# Exploring a minibinder's interface with DNA polymerase III subunit chi

The target was DNA polymerase III subunit chi from Malikia: MSLQPEVAFHFNVPDPLRYLLRLLRKVRQAGMSALVCVPPDLAHELDQALWTFAPEDFMAHARWDADDAVRAHSPILIADQAVAWPGAEVLVNVLPLPELPPAYAGYRKVVEIVGLDQPGRDAARLRWRAYTAQGHGIKRHDAAAAA

The starting design was a 65-residue minibinder: MKKVSEKELKELIKKFKKSYKKEDGKAKFILYIIEQFENNFDFIKNRPGSKKLYKGLYDFLMQFL

The site ran from the target's Q48 to P75. The binder's second helix lay across target W51 and F58 and reached V70 and H73, while its third helix met target P55, E56 and F58.

All structures and outcomes here were computed, not measured: the effect of each change was inferred from a model's assessment of the predicted interface. Each round altered the current lead, the best design so far, and was compared with it.

## Round 1: I33->A and F60->N

The call for I33->A and F60->N was that predicted binding fell sharply. In the second helix, A33 only grazed target F58, where isoleucine had packed. In the third, N60 kept contact with target F58 and hydrogen-bonded to the E56 backbone, but lost A60. The new bond probably could not repay the lost hydrophobic bulk.

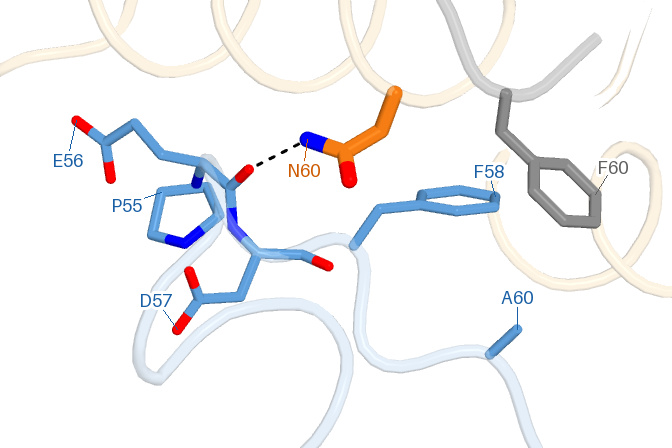
F60->N near target E56, F58 and A60, with the old side chain gray, the new one orange and target residues blue. The close-ups each come from a single predicted structure, whose polar contacts are dashed; only those that persist from model to model count as bonds in the text.

## Round 2: F29->N and F43->I

With F29->N and F43->I installed, the model predicted a far inferior binder. In the second helix, F29 had spread across target V70, H73 and S74. Asparagine touched H73 and hydrogen-bonded to the V70 backbone, but offered no broad nonpolar face. I43 still met target Q48, making position 29 the likelier cause.

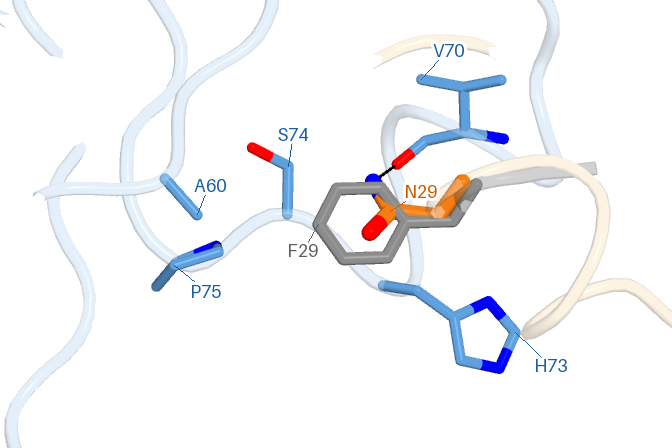
F29->N beside target V70, H73 and S74.

## Round 3: D24->G and K52->I

With D24->G and K52->I, the binder was expected to hold the target much as before. Loop position 24 had no steady target contact either way. In the third helix, isoleucine rested on target P55 and E56 as lysine had, suggesting that a hydrocarbon surface sufficed. The starting design remained the lead.

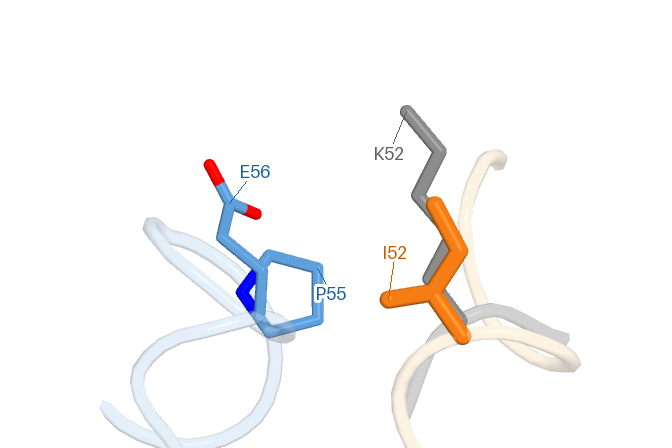
K52->I beside target P55 and E56.

## Round 4: K26->M, F43->M and L57->F

For K26->M, F43->M and L57->F, predicted binding went up. In the second helix, M26 settled against target H73, which lysine had only brushed, and M43 kept the contact with target Q48. In the third, F57 replaced leucine against target F58, pairing aromatic rings. Better nonpolar packing was a plausible explanation, though no single change could be credited. All three entered the current lead.

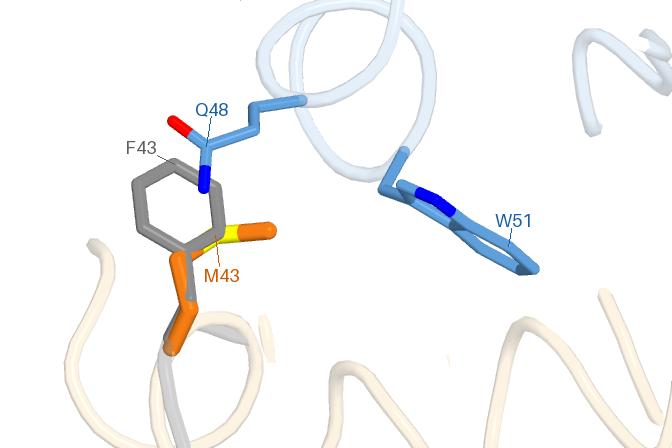
F43->M near target Q48 and W51.

## Round 5: K28->R, M43->P and R47->K

Installing K28->R, M43->P and R47->K gave a predicted inferior binder. R28 added a salt bridge to target D67, but P43 let go of target Q48 and K47 of target T52. Binder F37, I44 and L53 also came off target W51. Proline, lacking a backbone NH, may have disturbed the second helix.

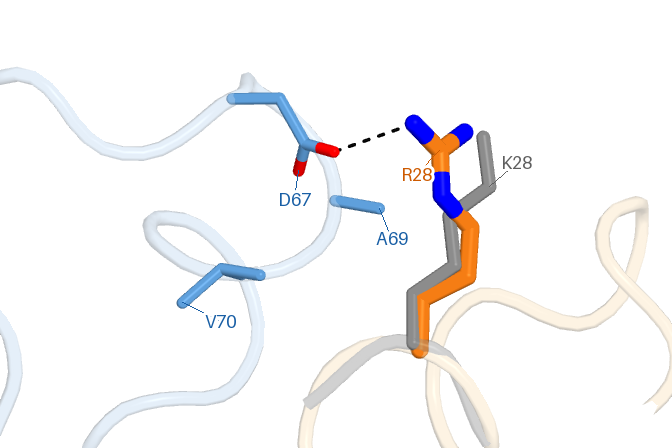
K28->R near target D67 and A69.

## Round 6: F29->M and F57->M

With F29->M and F57->M, the binder was expected to hold on far less avidly. In the current lead, F29 covered target V70, H73, S74 and P75, whereas methionine reached only H73. M57 still met target F58. Flexible chains seemed poor substitutes for flat rings, even though both were hydrophobic.

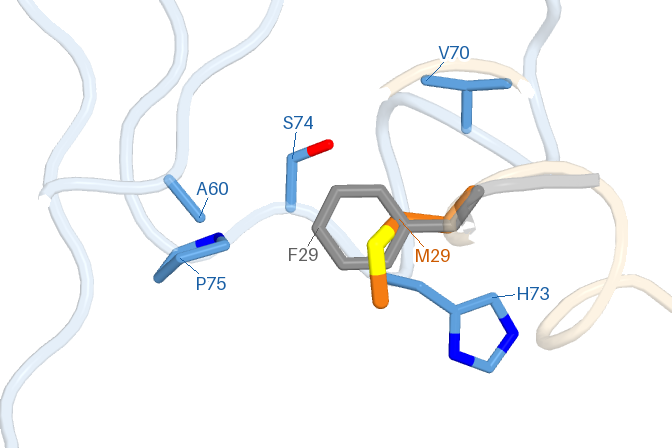
F29->M beside target V70, H73, S74 and P75.

## Round 7: G56->S and F64->H

The call for G56->S and F64->H was a rise in predicted binding. Both sat in the third helix. G56 had scarcely reached the target, but serine hydrogen-bonded to the target's P55 backbone and packed against E56 and F58. Position 64 had no steady target contact before or after. Serine's small hydroxyl-bearing side chain was the likelier contributor, but was not tested alone. Both changes joined the current lead.

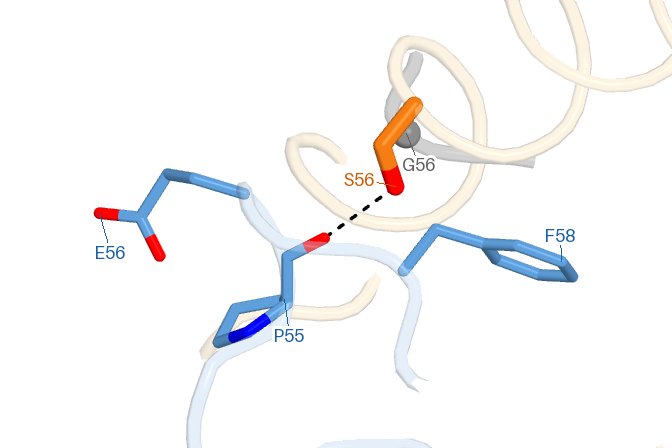
G56->S beside target P55, E56 and F58.

## Round 8: M26->F, F29->Y and L53->N

With M26->F, F29->Y and L53->N in place, the model predicted a poorer binder. F26 stayed on target H73, while Y29 kept most of phenylalanine's contacts but lost target P75. In the third helix, L53 had packed against target W51, P55 and F58. Asparagine kept P55 and hydrogen-bonded to the W51 backbone, placing a polar group where it may have suited the nonpolar surroundings poorly.

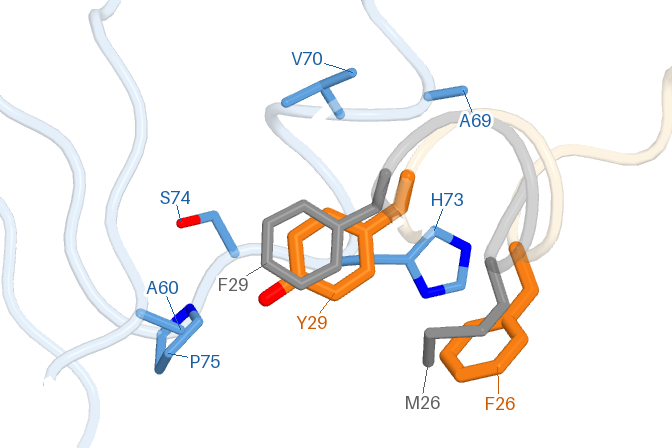
F29->Y and M26->F near target V70, H73 and P75.

## Round 9: Y20->L, K52->L and L53->I

With Y20->L, K52->L and L53->I, the binder was expected to bind about as before. Loop position 20 stayed off the target. L52 kept lysine's packing without its salt bridge to target E56, suggesting the charge was dispensable. I53 traded target W51 and F58 for T52, while binder N40 and M43 picked up W51, perhaps compensating. None of the changes was kept.

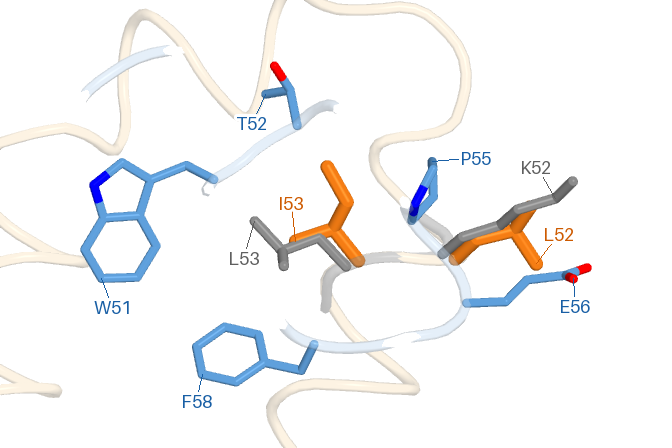
L53->I and K52->L near target W51, T52, P55 and E56.

## Round 10: F29->L, L53->I and F57->L

For F29->L, L53->I and F57->L, predicted binding went down. L29 kept target H73 and S74 but lost V70 and P75, and L57 still touched target F58. I53 behaved as in the previous round, where it had been tolerated, so removing one or both aromatic rings was the likelier cost.

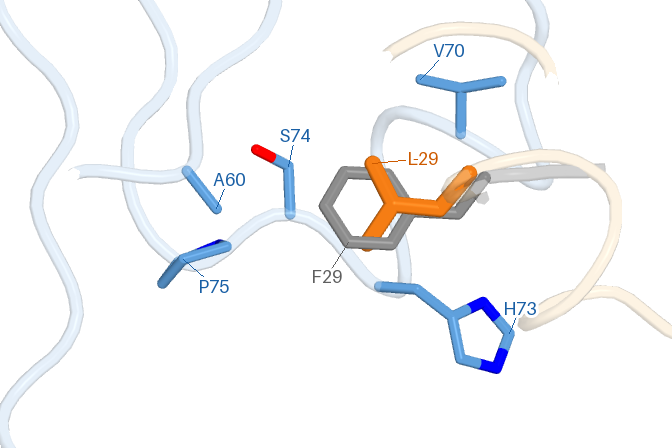
F29->L beside target V70, H73, S74 and P75.

## Round 11: M26->S, F29->V and F57->I

Installing M26->S, F29->V and F57->I yielded a much poorer binder in the prediction. S26 lost target H73, and V29 lost target S74 and P75. I57 still met target F58, but binder L53 no longer did. The smaller side chains probably left both the H73 and F58 patches thinly covered.

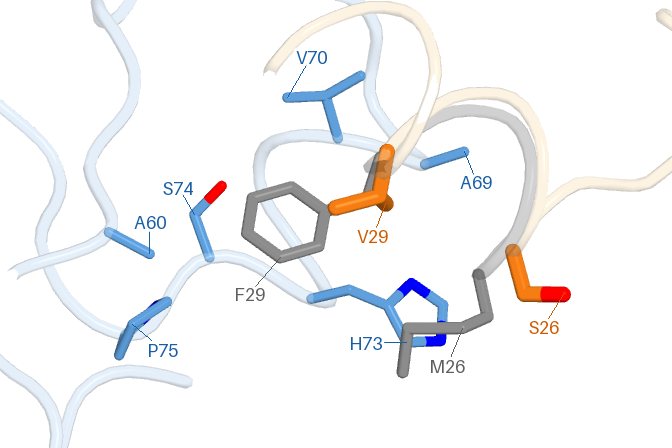
F29->V and M26->S near target V70, H73 and S74.

## Round 12: D24->G, R47->S and L53->V

With D24->G, R47->S and L53->V, the binder was expected to bind just about as avidly. G24 stayed off the target, and loop residue S47 touched target T52 as arginine had. V53 kept only target P55, while binder N40 and M43 again took up W51. A smaller hydrophobic residue seemed adequate at 53, but the lead was unchanged.

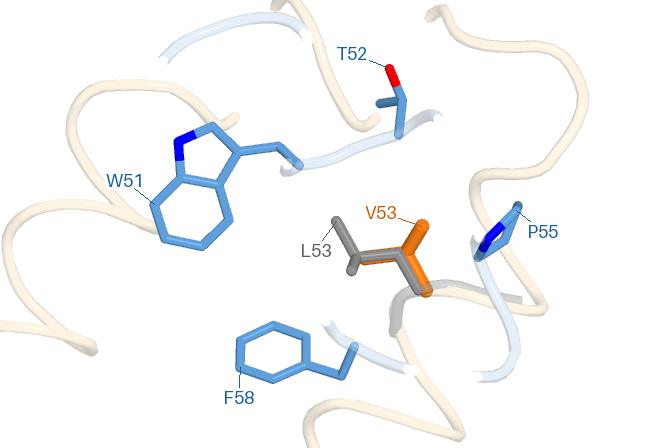
L53->V near target W51, P55 and F58.

## Round 13: F37->W, K52->M and L53->K

The call for F37->W, K52->M and L53->K was a drop in predicted binding. In the second helix, W37 kept target W51 and added F58. M52 lost the salt bridge to target E56, as leucine had without apparent harm. K53 hydrogen-bonded to the backbones of target W51 and F53, yet brought charge into a nonpolar patch. That charge, or tryptophan's bulk, may have been the cost.

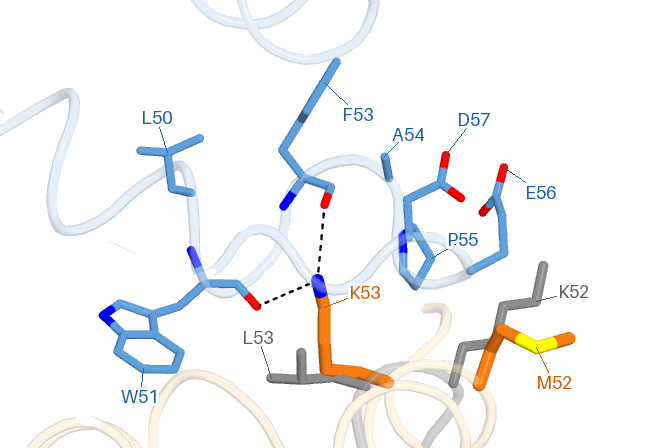
L53->K and K52->M near target W51, F53, P55 and E56.

## Round 14: F29->Y, F37->H and P48->M

With F29->Y, F37->H and P48->M installed, the predicted binder was far inferior. Y29 kept all of phenylalanine's contacts, H37 still met target W51, and loop residue M48 gained packing on target T52 and P55. Binder L53, however, came off target W51 and F58. The contacts explained the size of the fall poorly; more polar rings at 29 and 37 may have contributed.

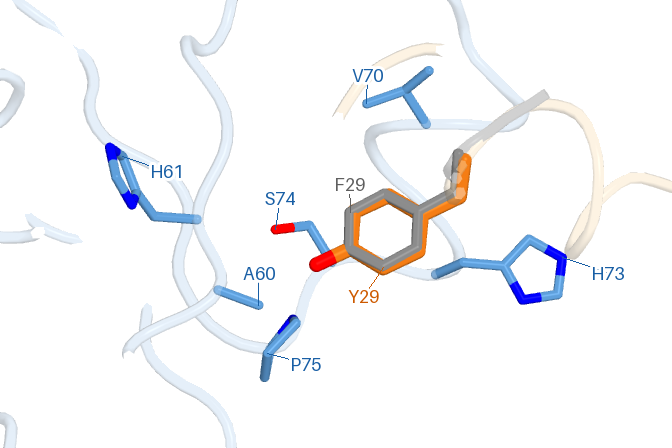
F29->Y beside target V70, H73, S74 and P75.

## Round 15: E23->M and M26->I

With E23->M and M26->I, the binder was expected to bind less avidly. Loop position 23 made no steady target contact either way, and I26 packed against target H73 as methionine had. The contacts did not account for the decline.

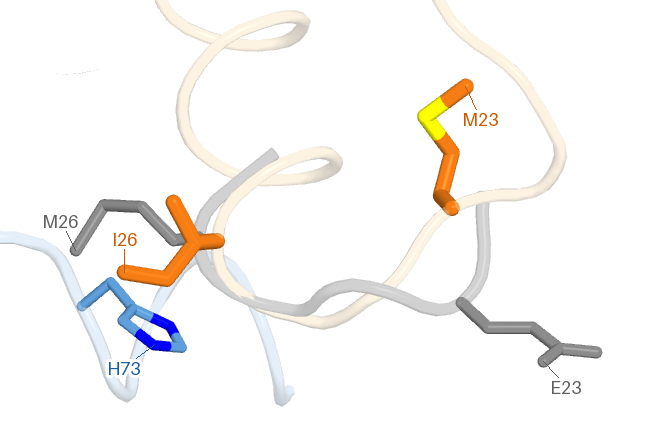
M26->I and E23->M, shown with target H73.

## Round 16: I33->Q and G49->E

For I33->Q and G49->E, predicted binding was essentially flat. Q33 left target F58 for A60 and a hydrogen bond to the H61 backbone. Loop residue E49 packed against target P55, which glycine had barely reached, but put a negative charge near target E56. Gains and losses may have cancelled, and the lead stayed as it was.

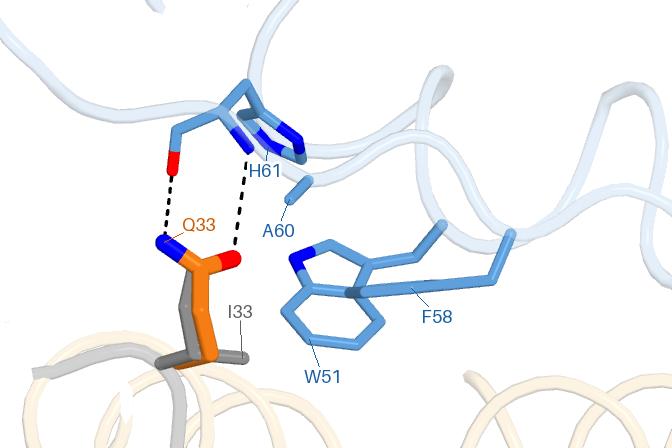
I33->Q near target F58, A60 and H61.

## Round 17: P48->H, S56->I and F60->V

Installing P48->H, S56->I and F60->V gave a weaker binder in the model. H48 only skimmed the target, and V60 stayed on target F58 with less bulk. I56 also met target F58 but, having no hydroxyl, lost serine's hydrogen bond to the target's P55 backbone. That loss was consistent with a useful role for serine, without isolating it.

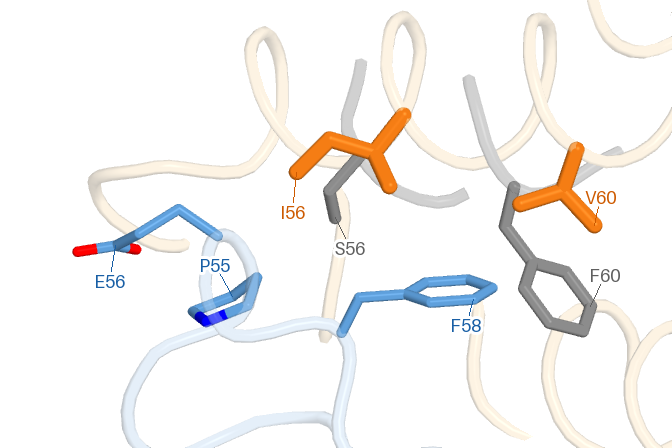
S56->I and F60->V near target P55, E56 and F58.

## Round 18: N39->K, R47->S and L53->V

With N39->K, R47->S and L53->V, the binder was expected to bind much as before. Position 39, in the second helix, made no steady target contact. S47 again met target T52 and V53 target P55, echoing round 12 and suggesting that neither position needed its longer side chain. The changes were not carried forward.

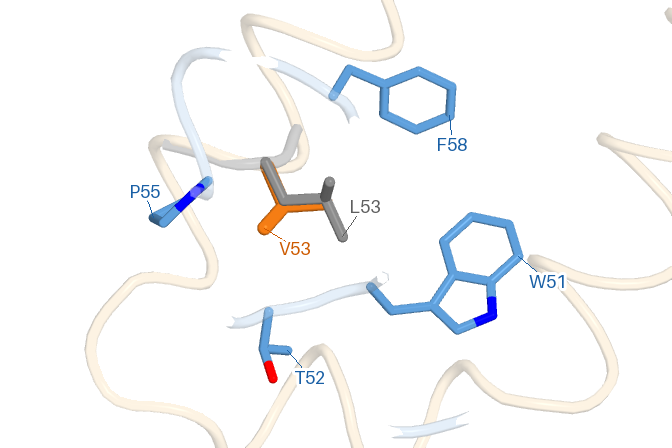
L53->V beside target W51, T52 and P55.

## Round 19: I33->Q, S50->P and M62->E

The call for I33->Q, S50->P and M62->E was lower predicted binding. Q33 again hydrogen-bonded to the target's H61 backbone, this time keeping F58. Neither P50 nor E62 steadily touched the target, yet binder K52 lost target P55, L53 lost target W51, and S56 lost its hydrogen bond. Since Q33 had been tolerated before, the other changes may have shifted the third helix.

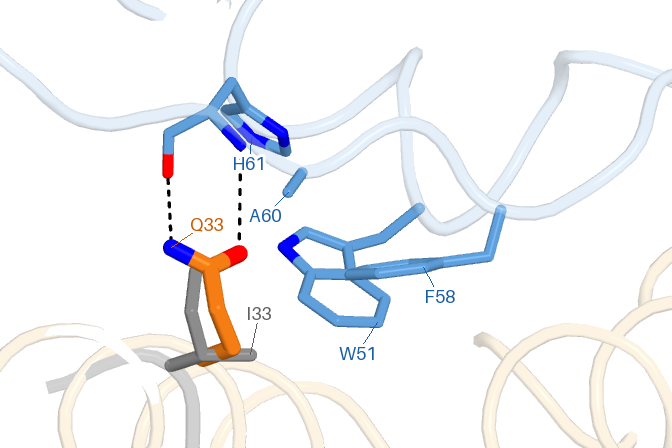
I33->Q beside target F58, A60 and H61.

## The resulting design

The best design overall came from round 7 and carried K26->M, F43->M, G56->S, L57->F and F64->H. It was predicted to bind better than the starting design, with a confidently modelled interface.

Its sequence was: MKKVSEKELKELIKKFKKSYKKEDGMAKFILYIIEQFENNFDMIKNRPGSKKLYKSFYDFLMQHL

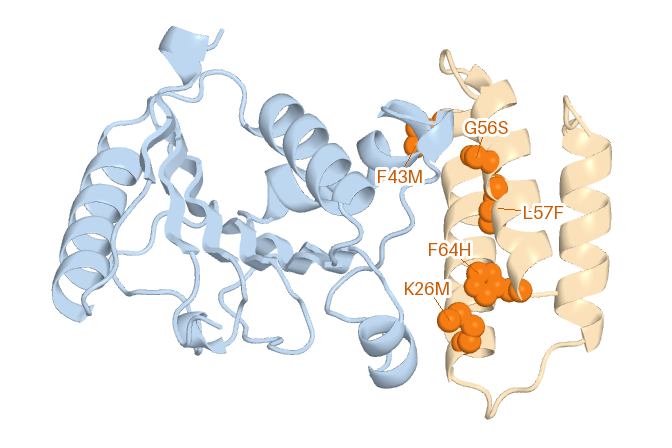
The whole final complex, with the target pale blue, the binder pale orange and side chains that differ from the start as orange spheres.

## What this target wants from a binder

The predictions favored nonpolar coverage of two target patches, though changes always came in groups, leaving individual roles as inferences. At target V70, H73, S74 and P75, they favored phenylalanine at binder position 29: every design replacing it fared worse, even with tyrosine. Methionine at 26 accompanied it on target H73, while binder Y32, never varied, packed nearby and hydrogen-bonded to the target's R63 backbone.

Around target W51, P55 and F58, the predictions favored phenylalanine at binder positions 37, 57 and 60, a small hydrogen-bond donor such as serine at 56, and leucine, isoleucine or valine at 53. Methionine at 43 suited target Q48. There was more freedom at binder position 33 (isoleucine or glutamine), 47 (arginine or serine) and 52 (lysine, leucine or isoleucine).

The predictions disfavored designs that shrank the interface rings, put polar or charged residues at 53, or introduced proline at helical positions 43 or 50. New hydrogen bonds and salt bridges generally did not rescue predicted binding when nonpolar packing was lost.